Nanobody substitutions against a formylmethanofuran dehydrogenase subunit E domain-containing protein

The target was a formylmethanofuran dehydrogenase subunit E domain-containing protein from Sutterellaceae, possibly a single domain of it. Its binding site spanned helices, a short strand and neighbouring loops. All structures and binding outcomes here were predicted computationally, and none was measured.

Target sequence: MTNAEEIRVTENGGKTITVITLNDCETYHGLKRCGGLALCFRMMKYALDRLVPEGEVAQRKLITLKTAFPGPGITDSAELIGRCVTRNRFMALPSEDICAPECIFGKLYFEIGYGNKVMKLTAVDGIVSPDFLAAGRKFYTGTANEKETETWIDFKGRLYDAVLSSNIENLFKIEY

Starting nanobody: EVQLVESGGGLVQAGGSLRLSCVASGIKSEMPVMAWYRQPPGNERDWVATIISRYIFYADSVKGRFTVSRDNAKNTLYLQMNSLEPEDTATYYCWDYVLRIWGQGTLVTVSS

Backbone model:
Amino acid sequence: MTNAEEIRVTENGGKTITVITLNDCETYHGLKRCGGLALCFRMMKYALDRLVPEGEVAQRKLITLKTAFPGPGITDSAELIGRCVTRNRFMALPSEDICAPECIFGKLYFEIGYGNKVMKLTAVDGIVSPDFLAAGRKFYTGTANEKETETWIDFKGRLYDAVLSSNIENLFKIEY
Amino acid sequence: EVQLVESGGGLVQAGGSLRLSCVASGIKSEMPVMAWYRQPPGNERDWVATIISRYIFYADSVKGRFTVSRDNAKNTLYLQMNSLEPEDTATYYCWDYVLRIWGQGTLVTVSS
């Protein structure tokens, strides 16, 4: 893992290059150390490195995201990277027919597109624990006490660090 | 203990409007990802709209006619339905992505 990871996009054929980092996503979102931010950034980096033709910078207008896990961090990161929300290139998928691990805001299943190419990413079993889910649900419903809130912050931080330190292929089954 | 309660349904003439409410009881904080679904008589539930933090998404069939809003002080999600059509007849449900529960539903009947 490196903090120097960048996603480079263009809206004018490479004449102007916008450089986006995970820190930019955190600044846009307004919260640090969110697992969804890290996950979206790293999945996008992984996918674009493989879907964008060699020697080209990703054309922002070709980037799409469909997911059964439309958490706030996922959504903000996709918007910053690809303008996916404001340009109608983001879709929240119904989750009932999707075979993927459950997490706070749905199932951890993602489809990252570039033009007519699509990469499907399905999280591996056990990427989050039942205790992680229980802690997050208490936090987001406002029923967590002080100790339970500290537990959630610790879980969230550990997931964030794990996402940054892991190869995406160890976190997701990849199909494209 | 935690429940979602939909209300505001009823009988309305085509072209009319209704405002549905979904109140989350037992919740003290903003619920960042919620959705509206509907189940027409004898059919499966269809997605209507989703609110994800500051973004709102609509199914094509309701875009421009339905508006989602939220009152965080009341833990209430709203669905403003305008220009109603008989095809909008359904039981409307709210869904919270964190709680993973449905409300009891509120019936909307649109007569021609």

Both chains are numbered sequentially, without an antibody numbering scheme. All substitutions were in the nanobody, and each mutant was compared with the parent sequence, the best design up to that point.

The first mutant, Y55K, replaced a CDR2 tyrosine that hydrogen-bonded to target Y28 and D76 and lay against T75, D76 and V85. Predicted affinity fell, and the complex could not be modelled reliably. Lysine might have paired with the acidic D76, but its thin chain probably could not replace the ring's broad packing surface.

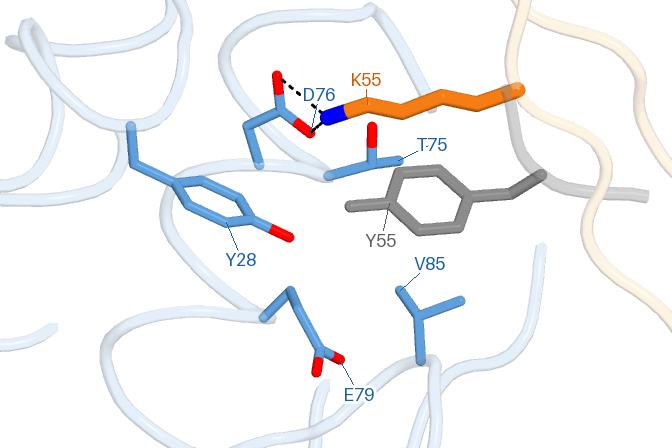
Y55K near target Y28, T75, D76 and V85, with the old side chain gray, the new one orange and target residues blue. Only one of the repeated predictions is pictured each time, with dashes for its possible hydrogen bonds; the description keeps to bonds found in a majority of the models.

In CDR1, S29K changed a serine that hydrogen-bonded to the backbone of target Y140 and G142. Predicted affinity held steady. The lysine bonded to the backbone of F139 instead and rested on F139, Y140 and G142, while nanobody P32 lost touch with Y140. Gains and losses apparently cancelled.

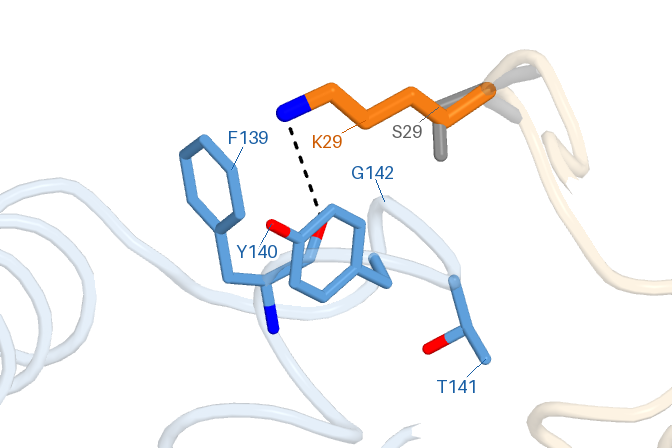
S29K beside target F139, Y140, T141 and G142.

K28N, Y55R and Y97N were made together. K28 had shared a backbone hydrogen bond with target T141, Y55 had lain by T75 and D76, and Y97 in CDR3 had covered target P70 and F105. Predicted affinity fell, with no dependable binding arrangement. Losing two aromatic rings was a plausible cause, although the individual effects could not be separated.

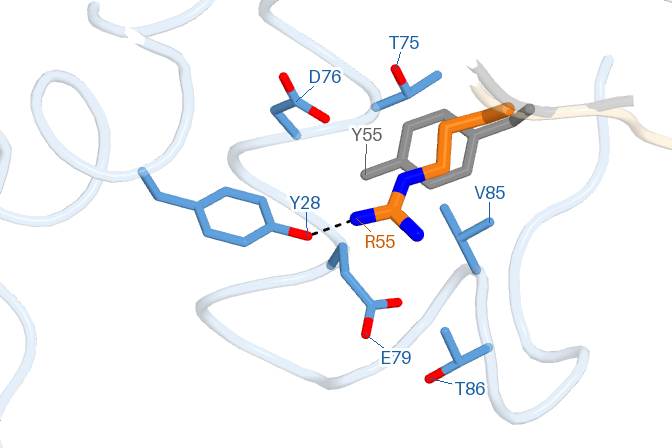
Y55R with target Y28, T75, D76, E79, V85 and T86.

The next mutant combined S53G, R54L and R100K. S53 had touched target P72, while R54 and R100 had formed salt bridges with target D76 and E102, respectively. R100 had also bonded to the backbone of C103. The result was a fall in predicted affinity and an uncertain placement. Leucine cannot form a salt bridge, glycine loosens a loop and lysine offers fewer hydrogen bonds than arginine, so any of them could have contributed.

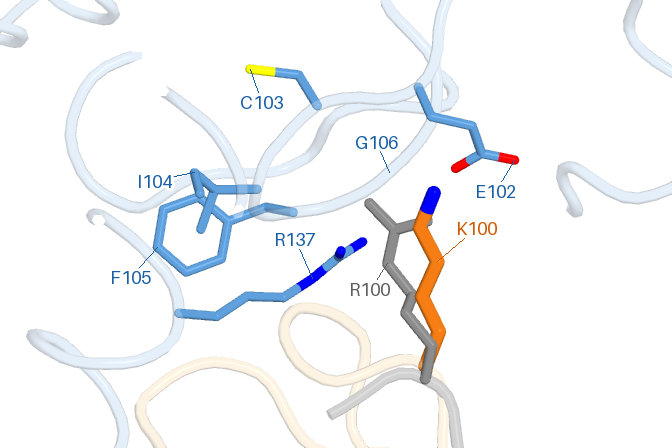
R100K overlaid on the parent complex, near target E102, C103 and R137.

V33I enlarged a CDR1 valine that sat against target P72 and F105. Predicted affinity was essentially unchanged. Isoleucine kept F105 and exchanged P72 for P70, while nanobody I52 and V98 lost contact with target F90 and R137, respectively. The extra carbon seemed merely to redistribute the packing.

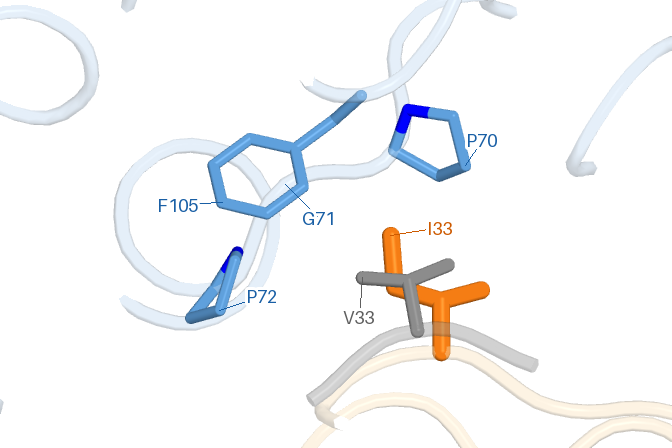
V33I among target P70, G71, P72 and F105.

S29Y, I52L and V98D altered all three CDRs. S29 had bonded to the target backbone, I52 had packed against target P70, T75 and F90, and V98 had met F105, R137 and Y140. Predicted affinity dropped, and no trustworthy complex emerged. Placing a charge against two aromatic rings may have made V98D costly, but the other substitutions could also have been responsible.

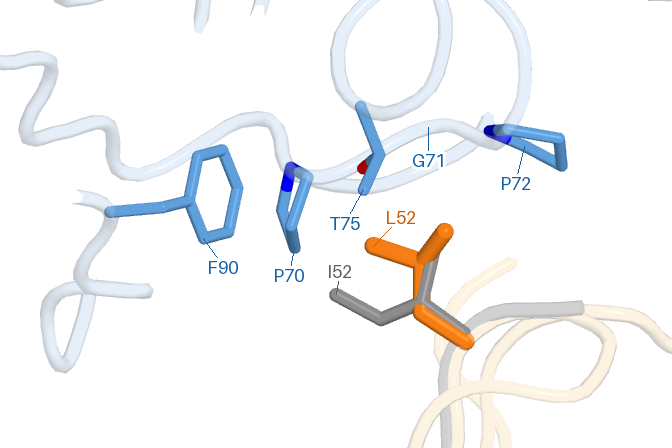
I52L overlaid on the parent complex, near target P70, T75 and F90.

V33A shortened the valine lying on target P72 and F105. Predicted affinity fell, leaving the nanobody's position uncertain. Since valine and isoleucine both served here, alanine was probably too small to fill this nonpolar space.

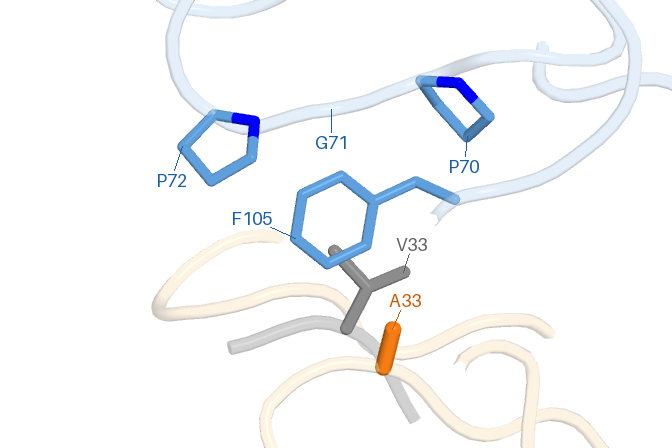
V33A facing target P70, G71, P72 and F105.

S29D put an acid in place of the serine bonded to target Y140 and G142. This lowered predicted affinity and gave no reliable complex. These residues lie at the end of a helix, where backbone carbonyls tend to be exposed. Serine and lysine can donate hydrogen bonds to such groups, whereas aspartate would probably be repelled.

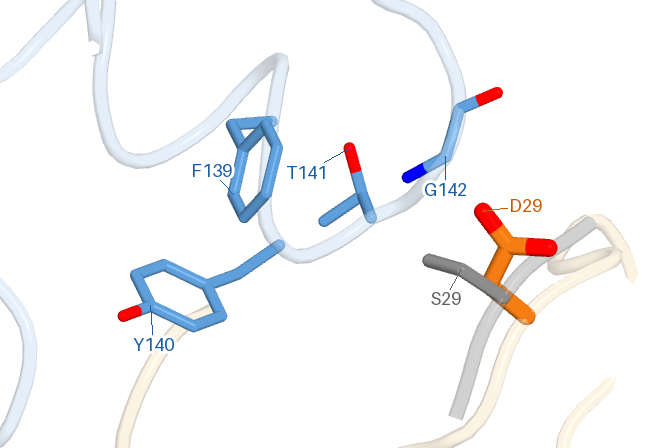
S29D next to target F139, Y140, T141 and G142.

Y55W exchanged the tyrosine contacting target Y28, T75, D76 and V85 for tryptophan. Predicted affinity rose, and this mutant became the parent sequence. The indole kept a hydrogen bond to D76, packed on T75 and V85, and reached E79 and T86. Its predecessor's bond to target Y28 disappeared, but nanobody R54 now packed there. Given the lysine and arginine mutants, a broad ring that also donates a hydrogen bond seemed to suit this surface.

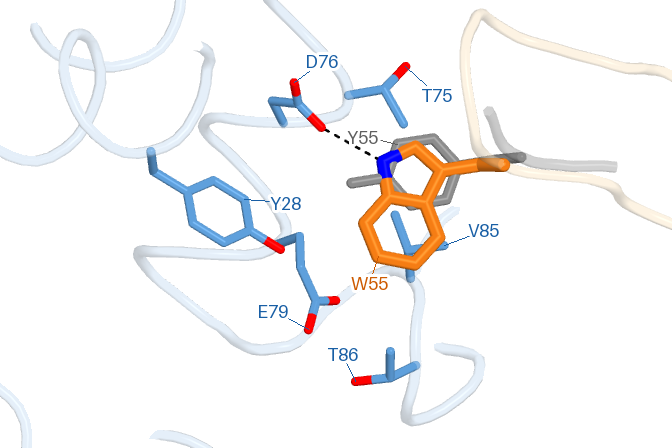
Y55W with target Y28, T75, D76, E79, V85 and T86.

F57I replaced a CDR2 phenylalanine resting on target V85 and F90. Predicted affinity rose sharply, and the substitution was carried forward. Isoleucine lay along the target strand at F90, M91 and A92. In the nanobody framework, W47 gained contact with M91 and A92, and Y37 with P94. Nanobody P32 and S53 lost contact with target P72, and R54 lost a bond to the backbone of target Y28. The smaller side chain may have let the framework settle closer to the target.

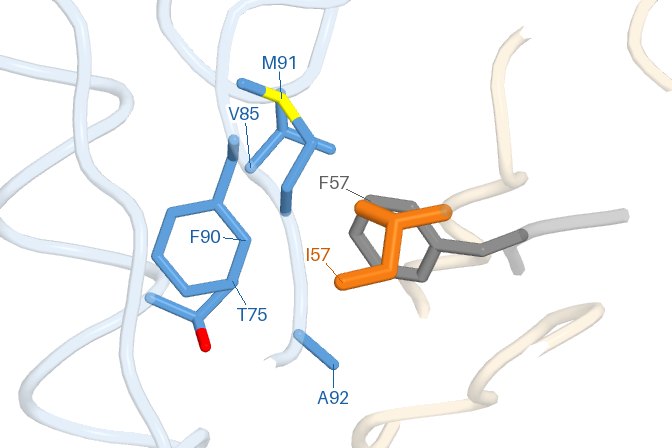
F57I beside target T75, V85, F90, M91 and A92.

I52N, S53T and I56P were then combined in CDR2. I52 had packed on target P70, P72 and T75, whereas S53 only grazed P72 and I56 only grazed V85. Predicted affinity rose, and all three entered the parent sequence. N52 hydrogen-bonded to T75 and the backbone of P70 and G71 while still touching P72. T53 and P56 remained peripheral. Nanobody T50 gained contact with target P70, and R54 engaged Y28 and H29, although V33 lost P72 and I57 lost M91. The asparagine's bonds offered one explanation and stiffening by proline another, but neither was tested alone.

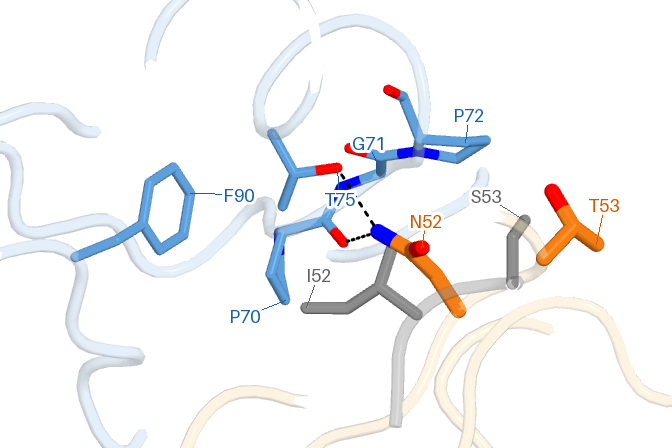
I52N and S53T near target P70, G71, P72 and T75.

The following mutant paired two reversions, N52I and T53S, with Y97P. N52 had bonded to target P70, G71 and T75, T53 had brushed P72, and Y97 had covered P70 and F105. Predicted affinity fell steeply, and no credible complex was obtained. Earlier parents had accommodated I52 and S53, which cast suspicion on Y97P, though the lost asparagine bonds may also have mattered.

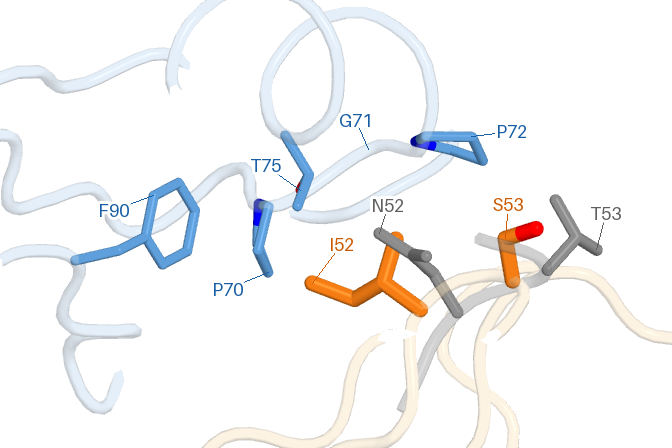
N52I and T53S near target P70, G71, P72 and T75.

E30V changed a CDR1 glutamate that made only glancing contact with target Y140. There was no appreciable change in predicted affinity. Valine was equally peripheral, suggesting that neither side chain contributed much.

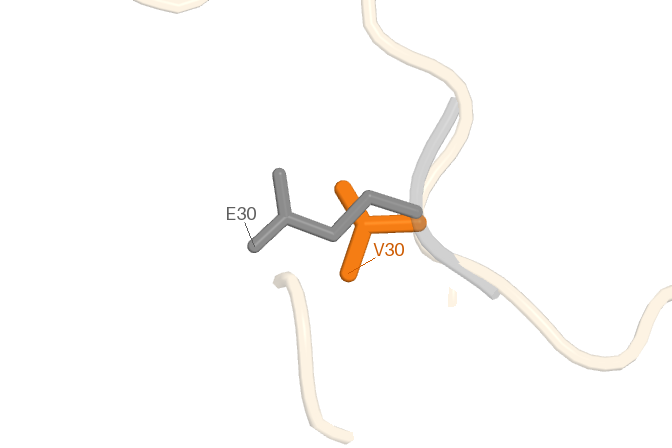
E30V, with no target residue close enough to be drawn.

R54K replaced the arginine that formed a salt bridge with target D76, packed on H29 and P72, and bonded to the backbone of Y28. Predicted affinity stayed about level. Lysine preserved the salt bridge and packing, and bonded to the backbone of H29 instead. Either long, positive side chain appeared adequate.

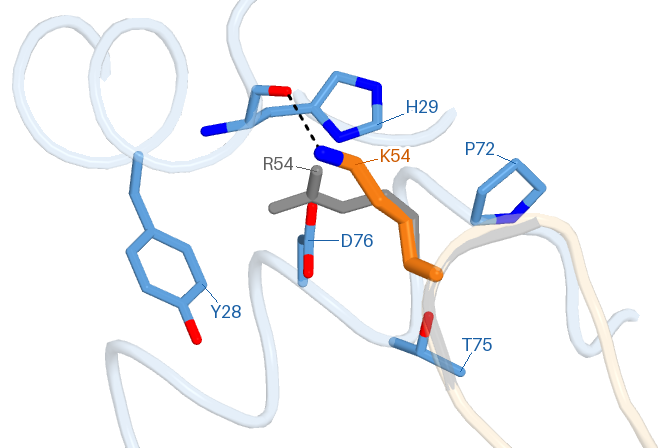
R54K with target Y28, H29, P72 and D76.

E30K, T50I and R54S were introduced together. E30 had skimmed target Y140, T50 had touched P70, and R54 had paired with D76. Predicted affinity fell. K30 gained packing and a backbone hydrogen bond with Y140, and I50 reached A92 as well as P70. However, S54 kept only a hydrogen bond to D76, and nanobody N52 lost its bond to G71. Losing the salt bridge and its surrounding packing may have outweighed the gains, though no substitution was isolated.

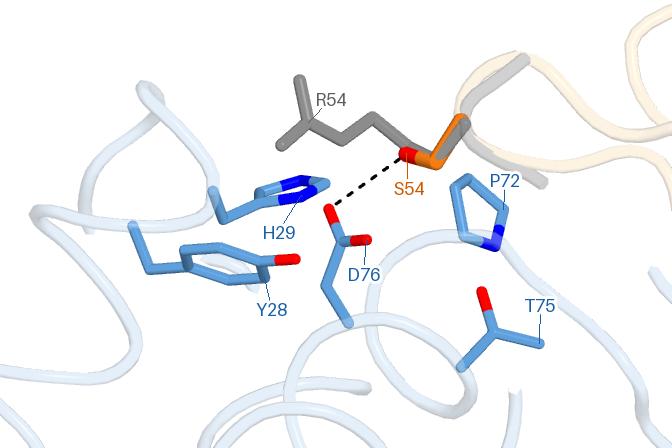
R54S near target Y28, H29, P72 and D76.

The best design overall carried I52N, S53T, Y55W, I56P and F57I. Its interface was modelled with confidence, and its predicted affinity was far above that of the starting nanobody.

Final nanobody: EVQLVESGGGLVQAGGSLRLSCVASGIKSEMPVMAWYRQPPGNERDWVATINTRWPIYADSVKGRFTVSRDNAKNTLYLQMNSLEPEDTATYYCWDYVLRIWGQGTLVTVSS

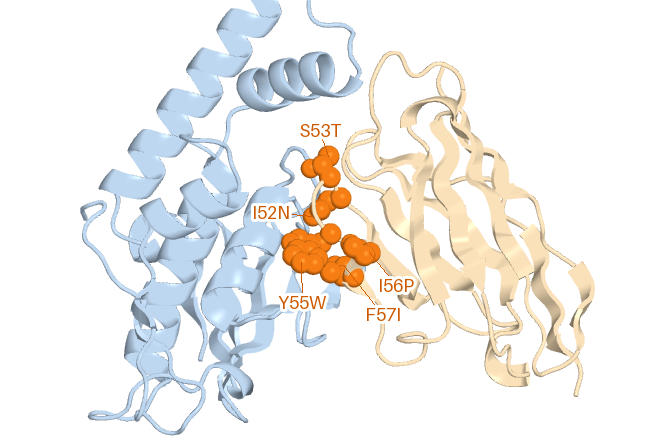
The final complex, with the target pale blue, the nanobody pale orange and side chains that differ from the start as orange spheres.

For this target, the predictions favored a CDR2 with tryptophan at position 55, spanning target T75 to T86 and bonding to D76, and isoleucine at 57 against F90, with framework Y37 and W47 packing nearby. Arginine or lysine at 54 suited D76. Asparagine at 52 suited the target's P70 and G71 backbone, although it was favored only together with T53 and P56.

The predictions also favored valine or isoleucine at 33 against target F105, and serine or lysine at 29 by the helix end near Y140. Nanobody Y97 and V98 on F105, and R100 paired with target E102, appeared worth keeping, on the weaker evidence of combined mutants. The clearest choices to avoid were lysine at 55, alanine at 33 and aspartate at 29.